The target was the RNA polymerase sigma-70 region 2 domain-containing protein from Bacillus.

Target sequence: MKAIPDAFACMARYLMEDDEASAELWNKVLLAAKKNGLGNDEEAILPAAVESLRVLMRKMKSSQPAKSPAAYFYVVIDRKLKLLKVHF

Starting minibinder sequence: METPAERAARILRVVLAAAAALTEAAIENYGPKQVDFIFGLLDNIDNVILGRPPKNLTPEEEELLRKMLEEFLRLLREKGVSDEELKAFFRSQ

All structures and effects on binding described here were computed, and none has been tested by experiment.

## Mutant 1: F39P

The starting design served as the first baseline, to be replaced only by a mutant that improved on it. F39P removed a phenylalanine in binder helix 2 that lay against target M11 and M57. The edit was predicted to destabilize the complex greatly, and the mutant could not be placed reliably on the target. Proline probably both deprived the methionines of an aromatic partner and disrupted the helix.

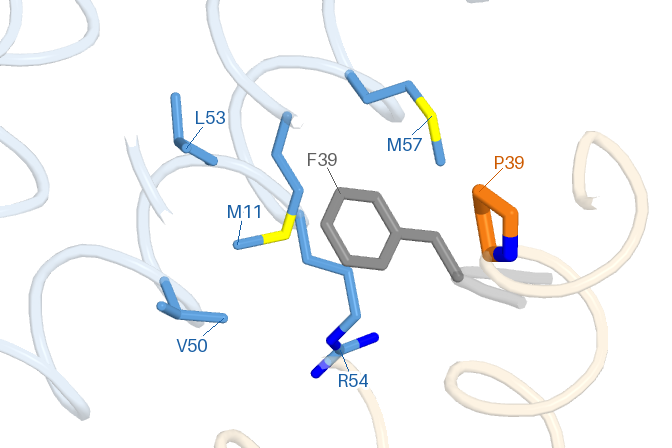
F39P laid onto the earlier pose near target M11, R54 and M57, with the old side chain gray, the new one orange and target residues blue. Dashes in these pictures mark polar contacts in a single prediction; the discussion ignores those that don't recur across predictions.

## Mutant 2: D36F and F39M

Both edits fell in binder helix 2, where D36 touched target Y14 and F39 touched target M11 and M57. Strong destabilization of the complex was predicted, with no dependable binding mode. Flexible methionine may have been a poor substitute for the ring at 39, or phenylalanine too bulky at 36, but the effects were not separable.

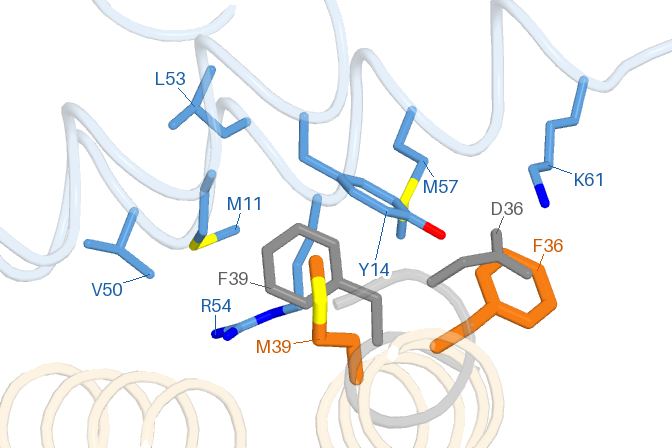
D36F and F39M with target M11, Y14 and M57.

## Mutant 3: I27V

I27V shortened a side chain in binder helix 1 that contacted target C10 and M11. It was predicted to destabilize the complex. The new contacts were uncertain, but valine, being one carbon smaller, may have fallen short of this nonpolar patch.

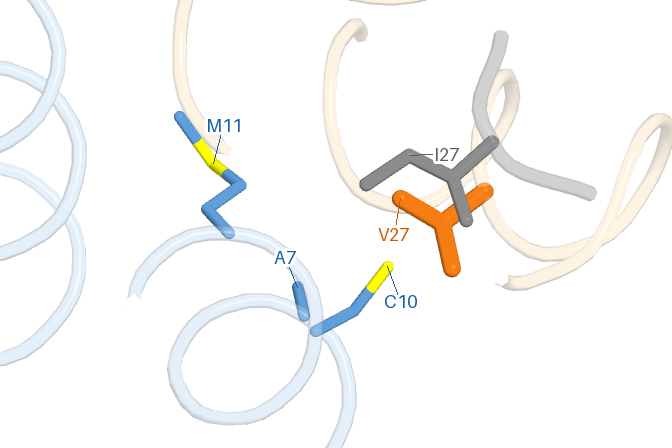
I27V beside target A7, C10 and M11.

## Mutant 4: D36M

Binder D36, which rested against target Y14, was changed to methionine on its own. The prediction was a less stable complex, and no reliable pose emerged. A short, polar side chain may suit the tyrosine and its hydroxyl group better than a long, nonpolar one.

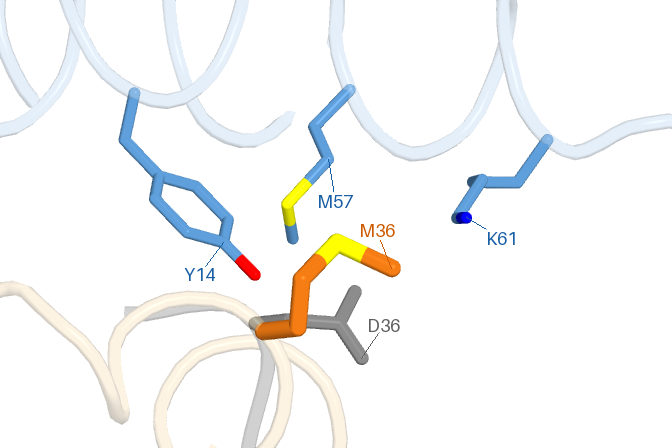
D36M with target Y14, M57 and K61.

## Mutant 5: R13V and K33R

In binder helix 1, R13 formed a salt bridge with target D41 and touched target L84, whereas binder loop residue K33 had no persistent partner. Together, R13V and K33R were predicted to destabilize the complex severely. The binding geometry was unresolved. Loss of the salt bridge was a plausible cause, since valine has neither the charge nor the reach of arginine, although neither edit was tested alone.

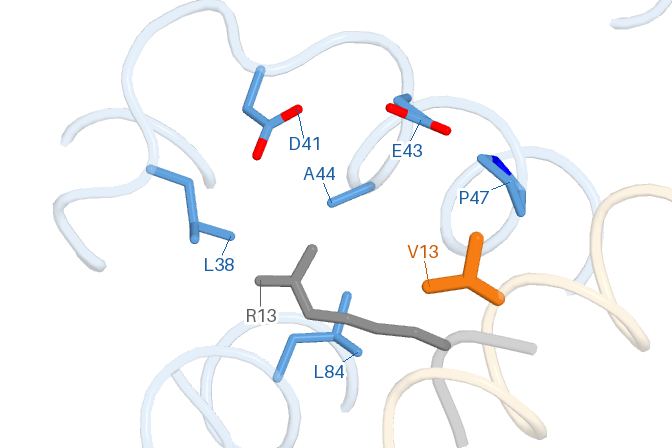
R13V near target D41, A44 and L84.

## Mutant 6: L16V and D36G

L16V trimmed a binder helix 1 residue nestled among target P47, A48, E51 and L84, and D36G removed the side chain that met target Y14. A large predicted loss of complex stability followed, leaving the binder's position in doubt. Either edit could have reduced the contact surface, and both introduced residues less suited to a helix.

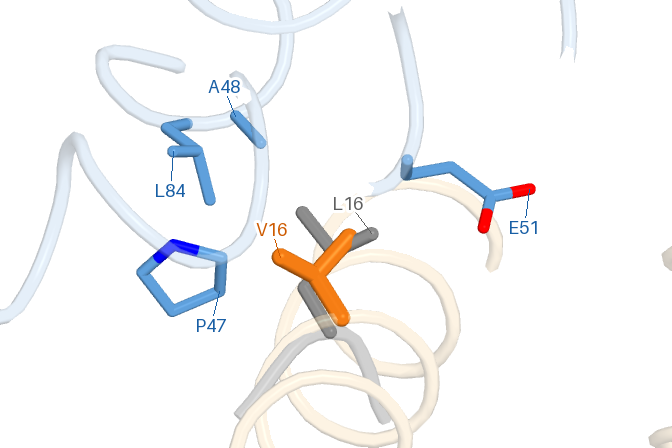
L16V among target P47, A48, E51 and L84.

## Mutant 7: A9G

A9G deleted a methyl group in binder helix 1 that only grazed target L83 and L84. This was predicted to destabilize the complex greatly, and no well-defined pose was found. Such marginal contacts did not explain the size of the effect. Glycine may instead have loosened the helix that presents binder L12, R13 and L16.

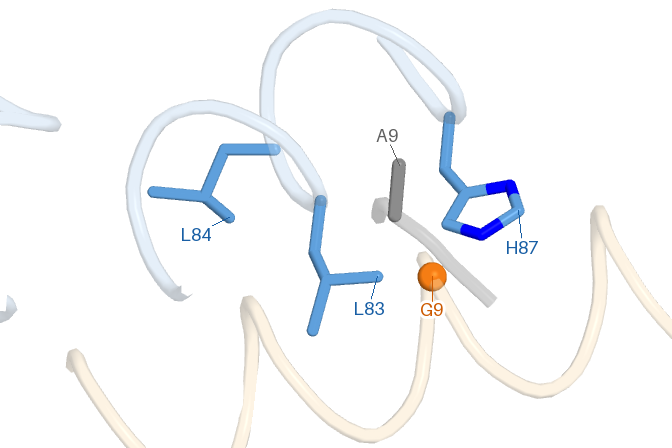
A9G beside target L83, L84 and H87.

## Mutant 8: L12Y and R13E

L12Y enlarged a binder helix 1 residue lying against target L83 and L84, while R13E reversed the charge of the residue paired with target D41. The complex was predicted to be much less stable, and its contacts could not be assigned. Glutamate might have been repelled by target D41, and tyrosine might have crowded the leucines; either could account for the result.

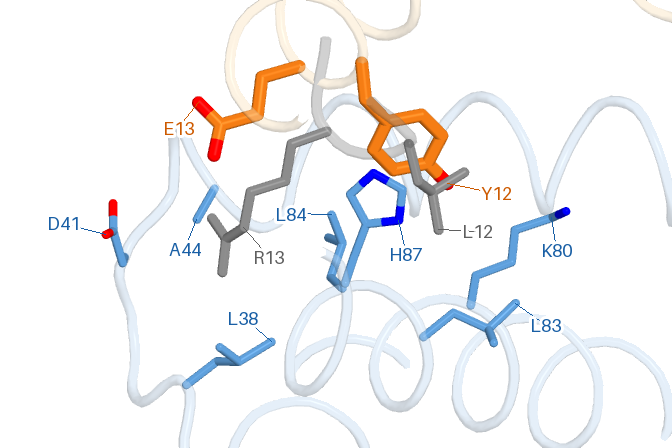
L12Y and R13E with target D41, L83 and L84.

## Mutant 9: L16M and L42E

Binder L16, in contact with target P47, A48, E51 and L84, became methionine, and binder L42, which leaned on target R54 from helix 2, became glutamate. The pair was predicted to destabilize the complex. Without a trustworthy pose, there was no evidence that the glutamate paired with the arginine. Lost nonpolar contact at 42 or added flexibility at 16 may have contributed.

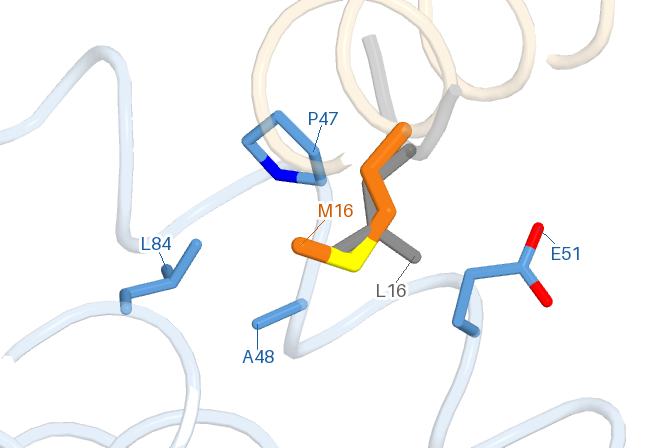
L16M with target P47, A48, E51 and L84.

## Mutant 10: I27L and G40D

I27L reshaped the binder side chain touching target C10 and M11, and G40D added a carboxylate at a helix 2 position with no lasting target contact. These edits were predicted to stabilize the complex greatly, and both entered the baseline.

Binder L27 kept the contact with target M11 and met A7 in place of C10, while binder D40 formed a salt bridge with target R58. The gain may have come from this charge pairing, from a better fit of leucine, or from a firmer helix once glycine was replaced. Neither edit could be credited alone.

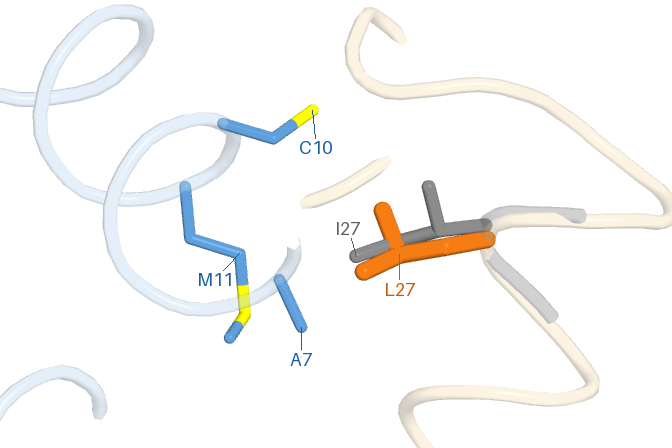
I27L beside target A7, C10 and M11.

## Mutant 11: E24P and L42Y

On the new baseline, E24P replaced a binder helix 1 residue touching target A7, and L42Y replaced the leucine against target R54. The prediction was a strongly destabilized complex with no settled arrangement. Proline, which cannot donate a backbone hydrogen bond, may have distorted the helix, though the bulk of tyrosine could also have mattered.

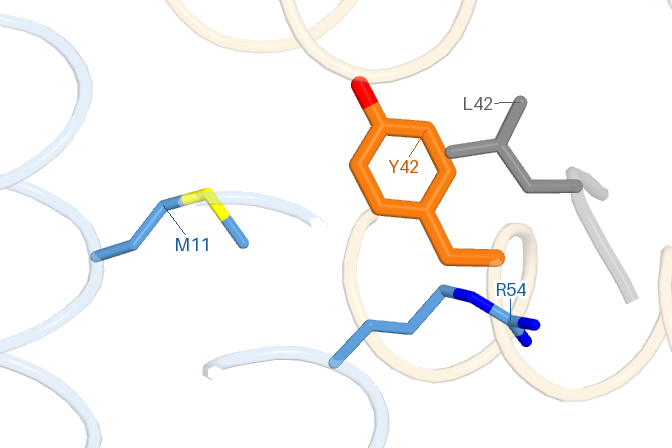
L42Y with target M11 and R54.

## Mutant 12: L16E and F39V

L16E placed a charge at the binder position surrounded by target P47, A48, E51 and L84. F39V shrank a residue that contacted target M11, R54 and M57 and hydrogen-bonded through its backbone to target R58. The combination was predicted to destabilize the complex severely, and the interface could not be modeled with confidence. Repulsion from target E51 and loss of the aromatic surface were both plausible causes.

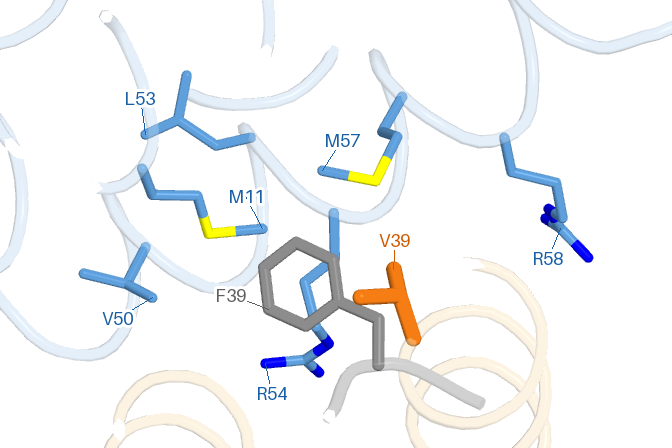
F39V near target M11, R54, M57 and R58.

## Mutant 13: F39Q

F39Q alone put a polar amide in place of the binder ring that lay against target M11, R54 and M57. Predicted complex stability fell sharply. Binder Q39 still touched target R54 and M57 but lost M11 and the backbone hydrogen bond to R58. Elsewhere, binder L27 gained target C10, binder V35 lost target M11, and the salt bridge from binder D46 to target R54 disappeared. This isolated edit suggested that a large nonpolar ring at 39 helped seat helix 2.

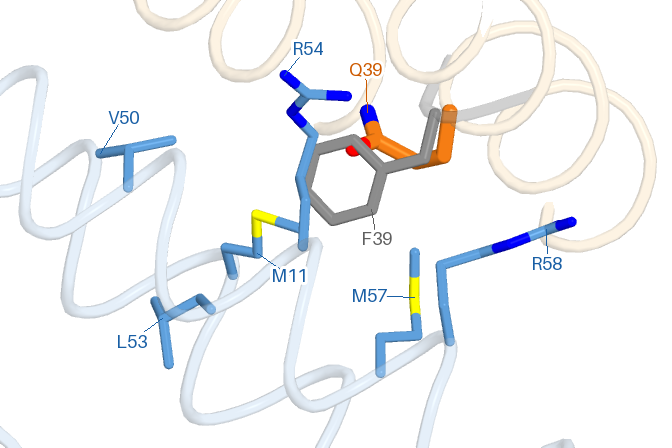
F39Q with target M11, R54, M57 and R58.

## Mutant 14: K33L

K33L altered a binder loop residue whose backbone, in this baseline, hydrogen-bonded to target Y14. The predicted stability of the complex was essentially unchanged, and the edit was not kept. Binder L33 had no consistent partner. Binder A19, A20 and F39 gained contacts with target E51, V50 and R58, respectively, while binder F39 lost target M11 and binder D43 lost its salt bridge to target R54. These changes may have offset one another.

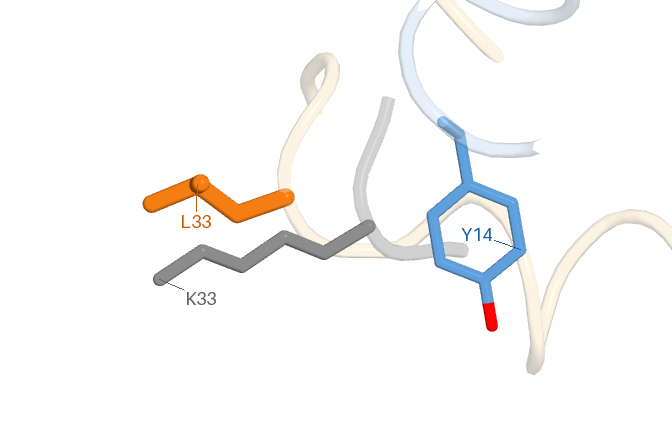
K33L near target Y14.

## Mutant 15: A19H

A19H introduced a larger, polar side chain at a binder helix 1 position that had no regular contact with the target. It was predicted to stabilize the complex and was carried forward.

Binder H19 lay against target E51 and formed a hydrogen bond with it. Binder A17, A20 and T23 also gained contacts with target P47, V50 and R54, respectively. In exchange, binder R13 lost its hydrogen bond to the backbone of target L84, and binder L16 and P32 lost target P47 and C10. Histidine probably helped by reaching a carboxylate that alanine could not engage.

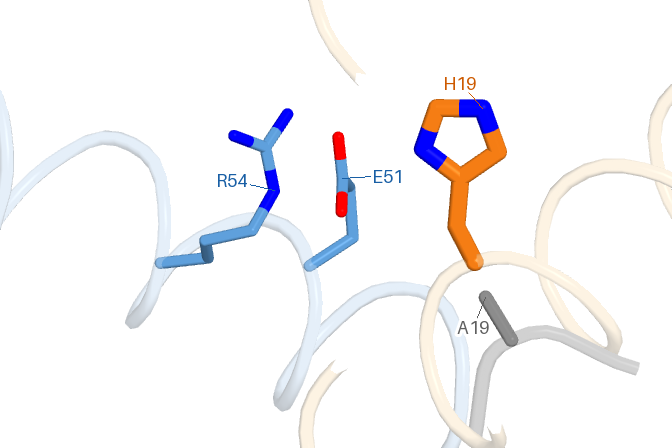
A19H with target E51 and R54.

## Mutant 16: L12V and F39E

L12V shortened the binder residue against target L83 and L84. F39E replaced the phenylalanine, which now touched target R54 and R58 and made backbone hydrogen bonds to both. A large destabilization of the complex was predicted.

Binder V12 retained both leucine contacts, and binder E39 touched target R54 and M57, forming a salt bridge with the arginine. However, the pose shifted: binder R13 and L16 lost target L84, and binder A17 lost target P47. The new charge pair apparently could not make up for the lost packing, although the share of each edit was unknown.

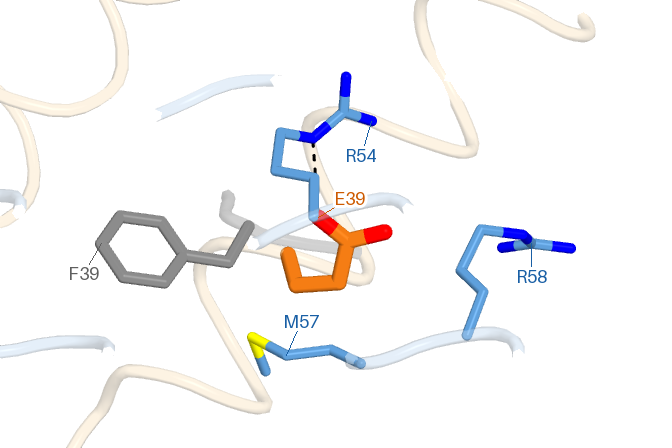
F39E with target R54, M57 and R58, with the old binder laid onto the new pose.

## Mutant 17: L12M and L16F

Two leucines in binder helix 1 were edited: L12, against target L83 and L84, became methionine, and L16, then touching target A48, E51 and L84, became phenylalanine. The mutant was predicted to stabilize the complex and became the baseline.

Binder M12 kept the same partners, while binder F16 added target P47 and K80. Binder E6 and L27 gained target F88 and A7, and binder R13 recovered its hydrogen bond to the backbone of target L84. The contacts that binder A17, A20 and T23 had gained with A19H were lost. The broader ring may have filled its site more fully, though a contribution from M12 could not be excluded.

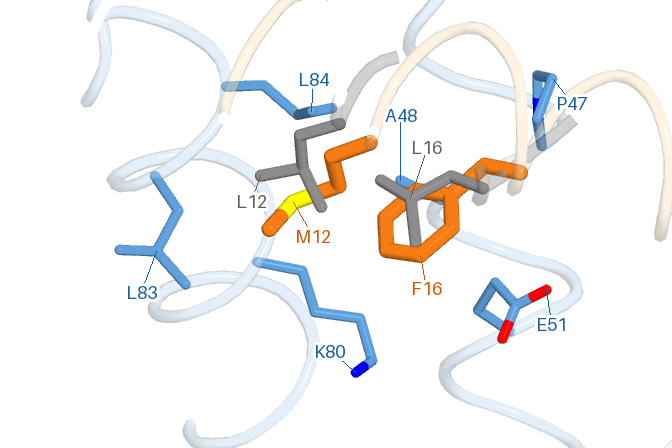
L12M and L16F with target P47, E51, K80, L83 and L84.

## Mutant 18: N47R and F89Y

N47R in binder helix 2 and F89Y in binder helix 4 changed residues that had no sustained target contact. They were predicted neither to stabilize nor to destabilize the complex appreciably, and the baseline was retained. The new side chains also failed to engage the target, which probably explained the neutral result.

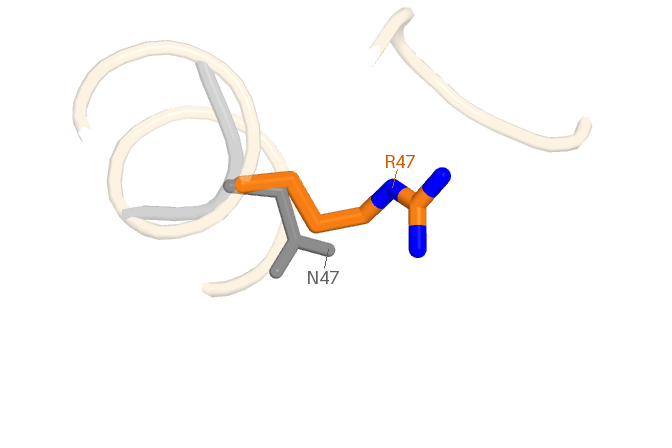
N47R, with no target residue close enough to be drawn.

## Mutant 19: F16E

F16E exchanged the binder ring lying among target P47, A48, E51, K80 and L84 for a carboxylate. The edit was predicted to destabilize the complex greatly and was dropped. Binder E16 touched target P47 and formed a salt bridge with target K80, but lost the other partners. The site appeared to favor nonpolar bulk over charge pairing, and target E51 may also have repelled the glutamate.

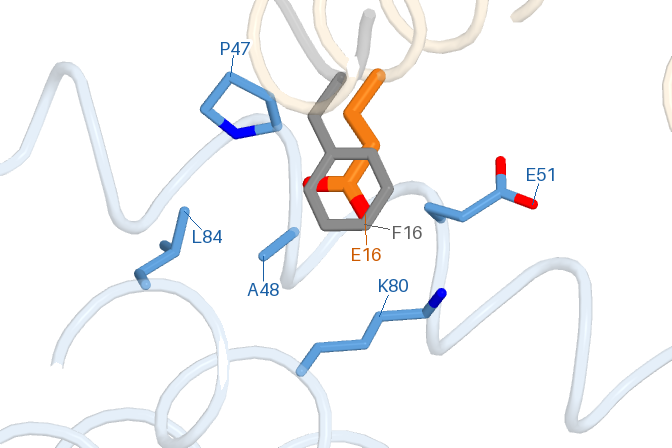
F16E among target P47, A48, E51, K80 and L84.

## Final design and target preferences

The best design was mutant 17, which carried L12M, L16F, A19H, I27L and G40D. It was predicted to form a far more stable complex than the starting design, with a confidently modeled interface.

Final sequence: METPAERAARIMRVVFAAHAALTEAALENYGPKQVDFIFDLLDNIDNVILGRPPKNLTPEEEELLRKMLEEFLRLLREKGVSDEELKAFFRSQ

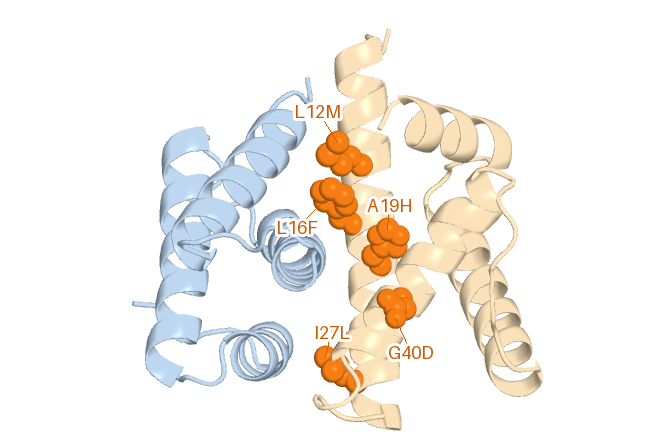
The whole final complex, with the target pale blue, the binder pale orange and side chains that differ from the start as orange spheres.

The predictions favored a large nonpolar anchor on each of the two contacting helices. Binder F16 lay among target P47, A48, E51, K80 and L84, and binder F39 against target M11, L53, R54 and M57. Medium-sized nonpolar side chains extended the interface, with binder M12 on target L83 and L84, binder L27 on target A7 and M11, and binder L42 on target R54.

Around these, the favored design matched polar partners. Binder R13 paired with target D41, and binder H19 and D36 hydrogen-bonded to target E51 and Y14. Acidic residues on helix 2 faced the target's arginines, with binder D43 bridging to R54 and R58 and binder D46 to R54. The salt bridge first made by binder D40 was not among the final contacts, so its lasting role was uncertain.

The predictions disfavored mutants that put proline or glycine into the contacting helices, shrank the side chains at binder positions 16, 27 or 39, or replaced binder R13, D36 or L42, although several of these edits were tested only in pairs. Above all, they argued against trading either aromatic anchor for a polar or charged residue, even one that formed a new salt bridge.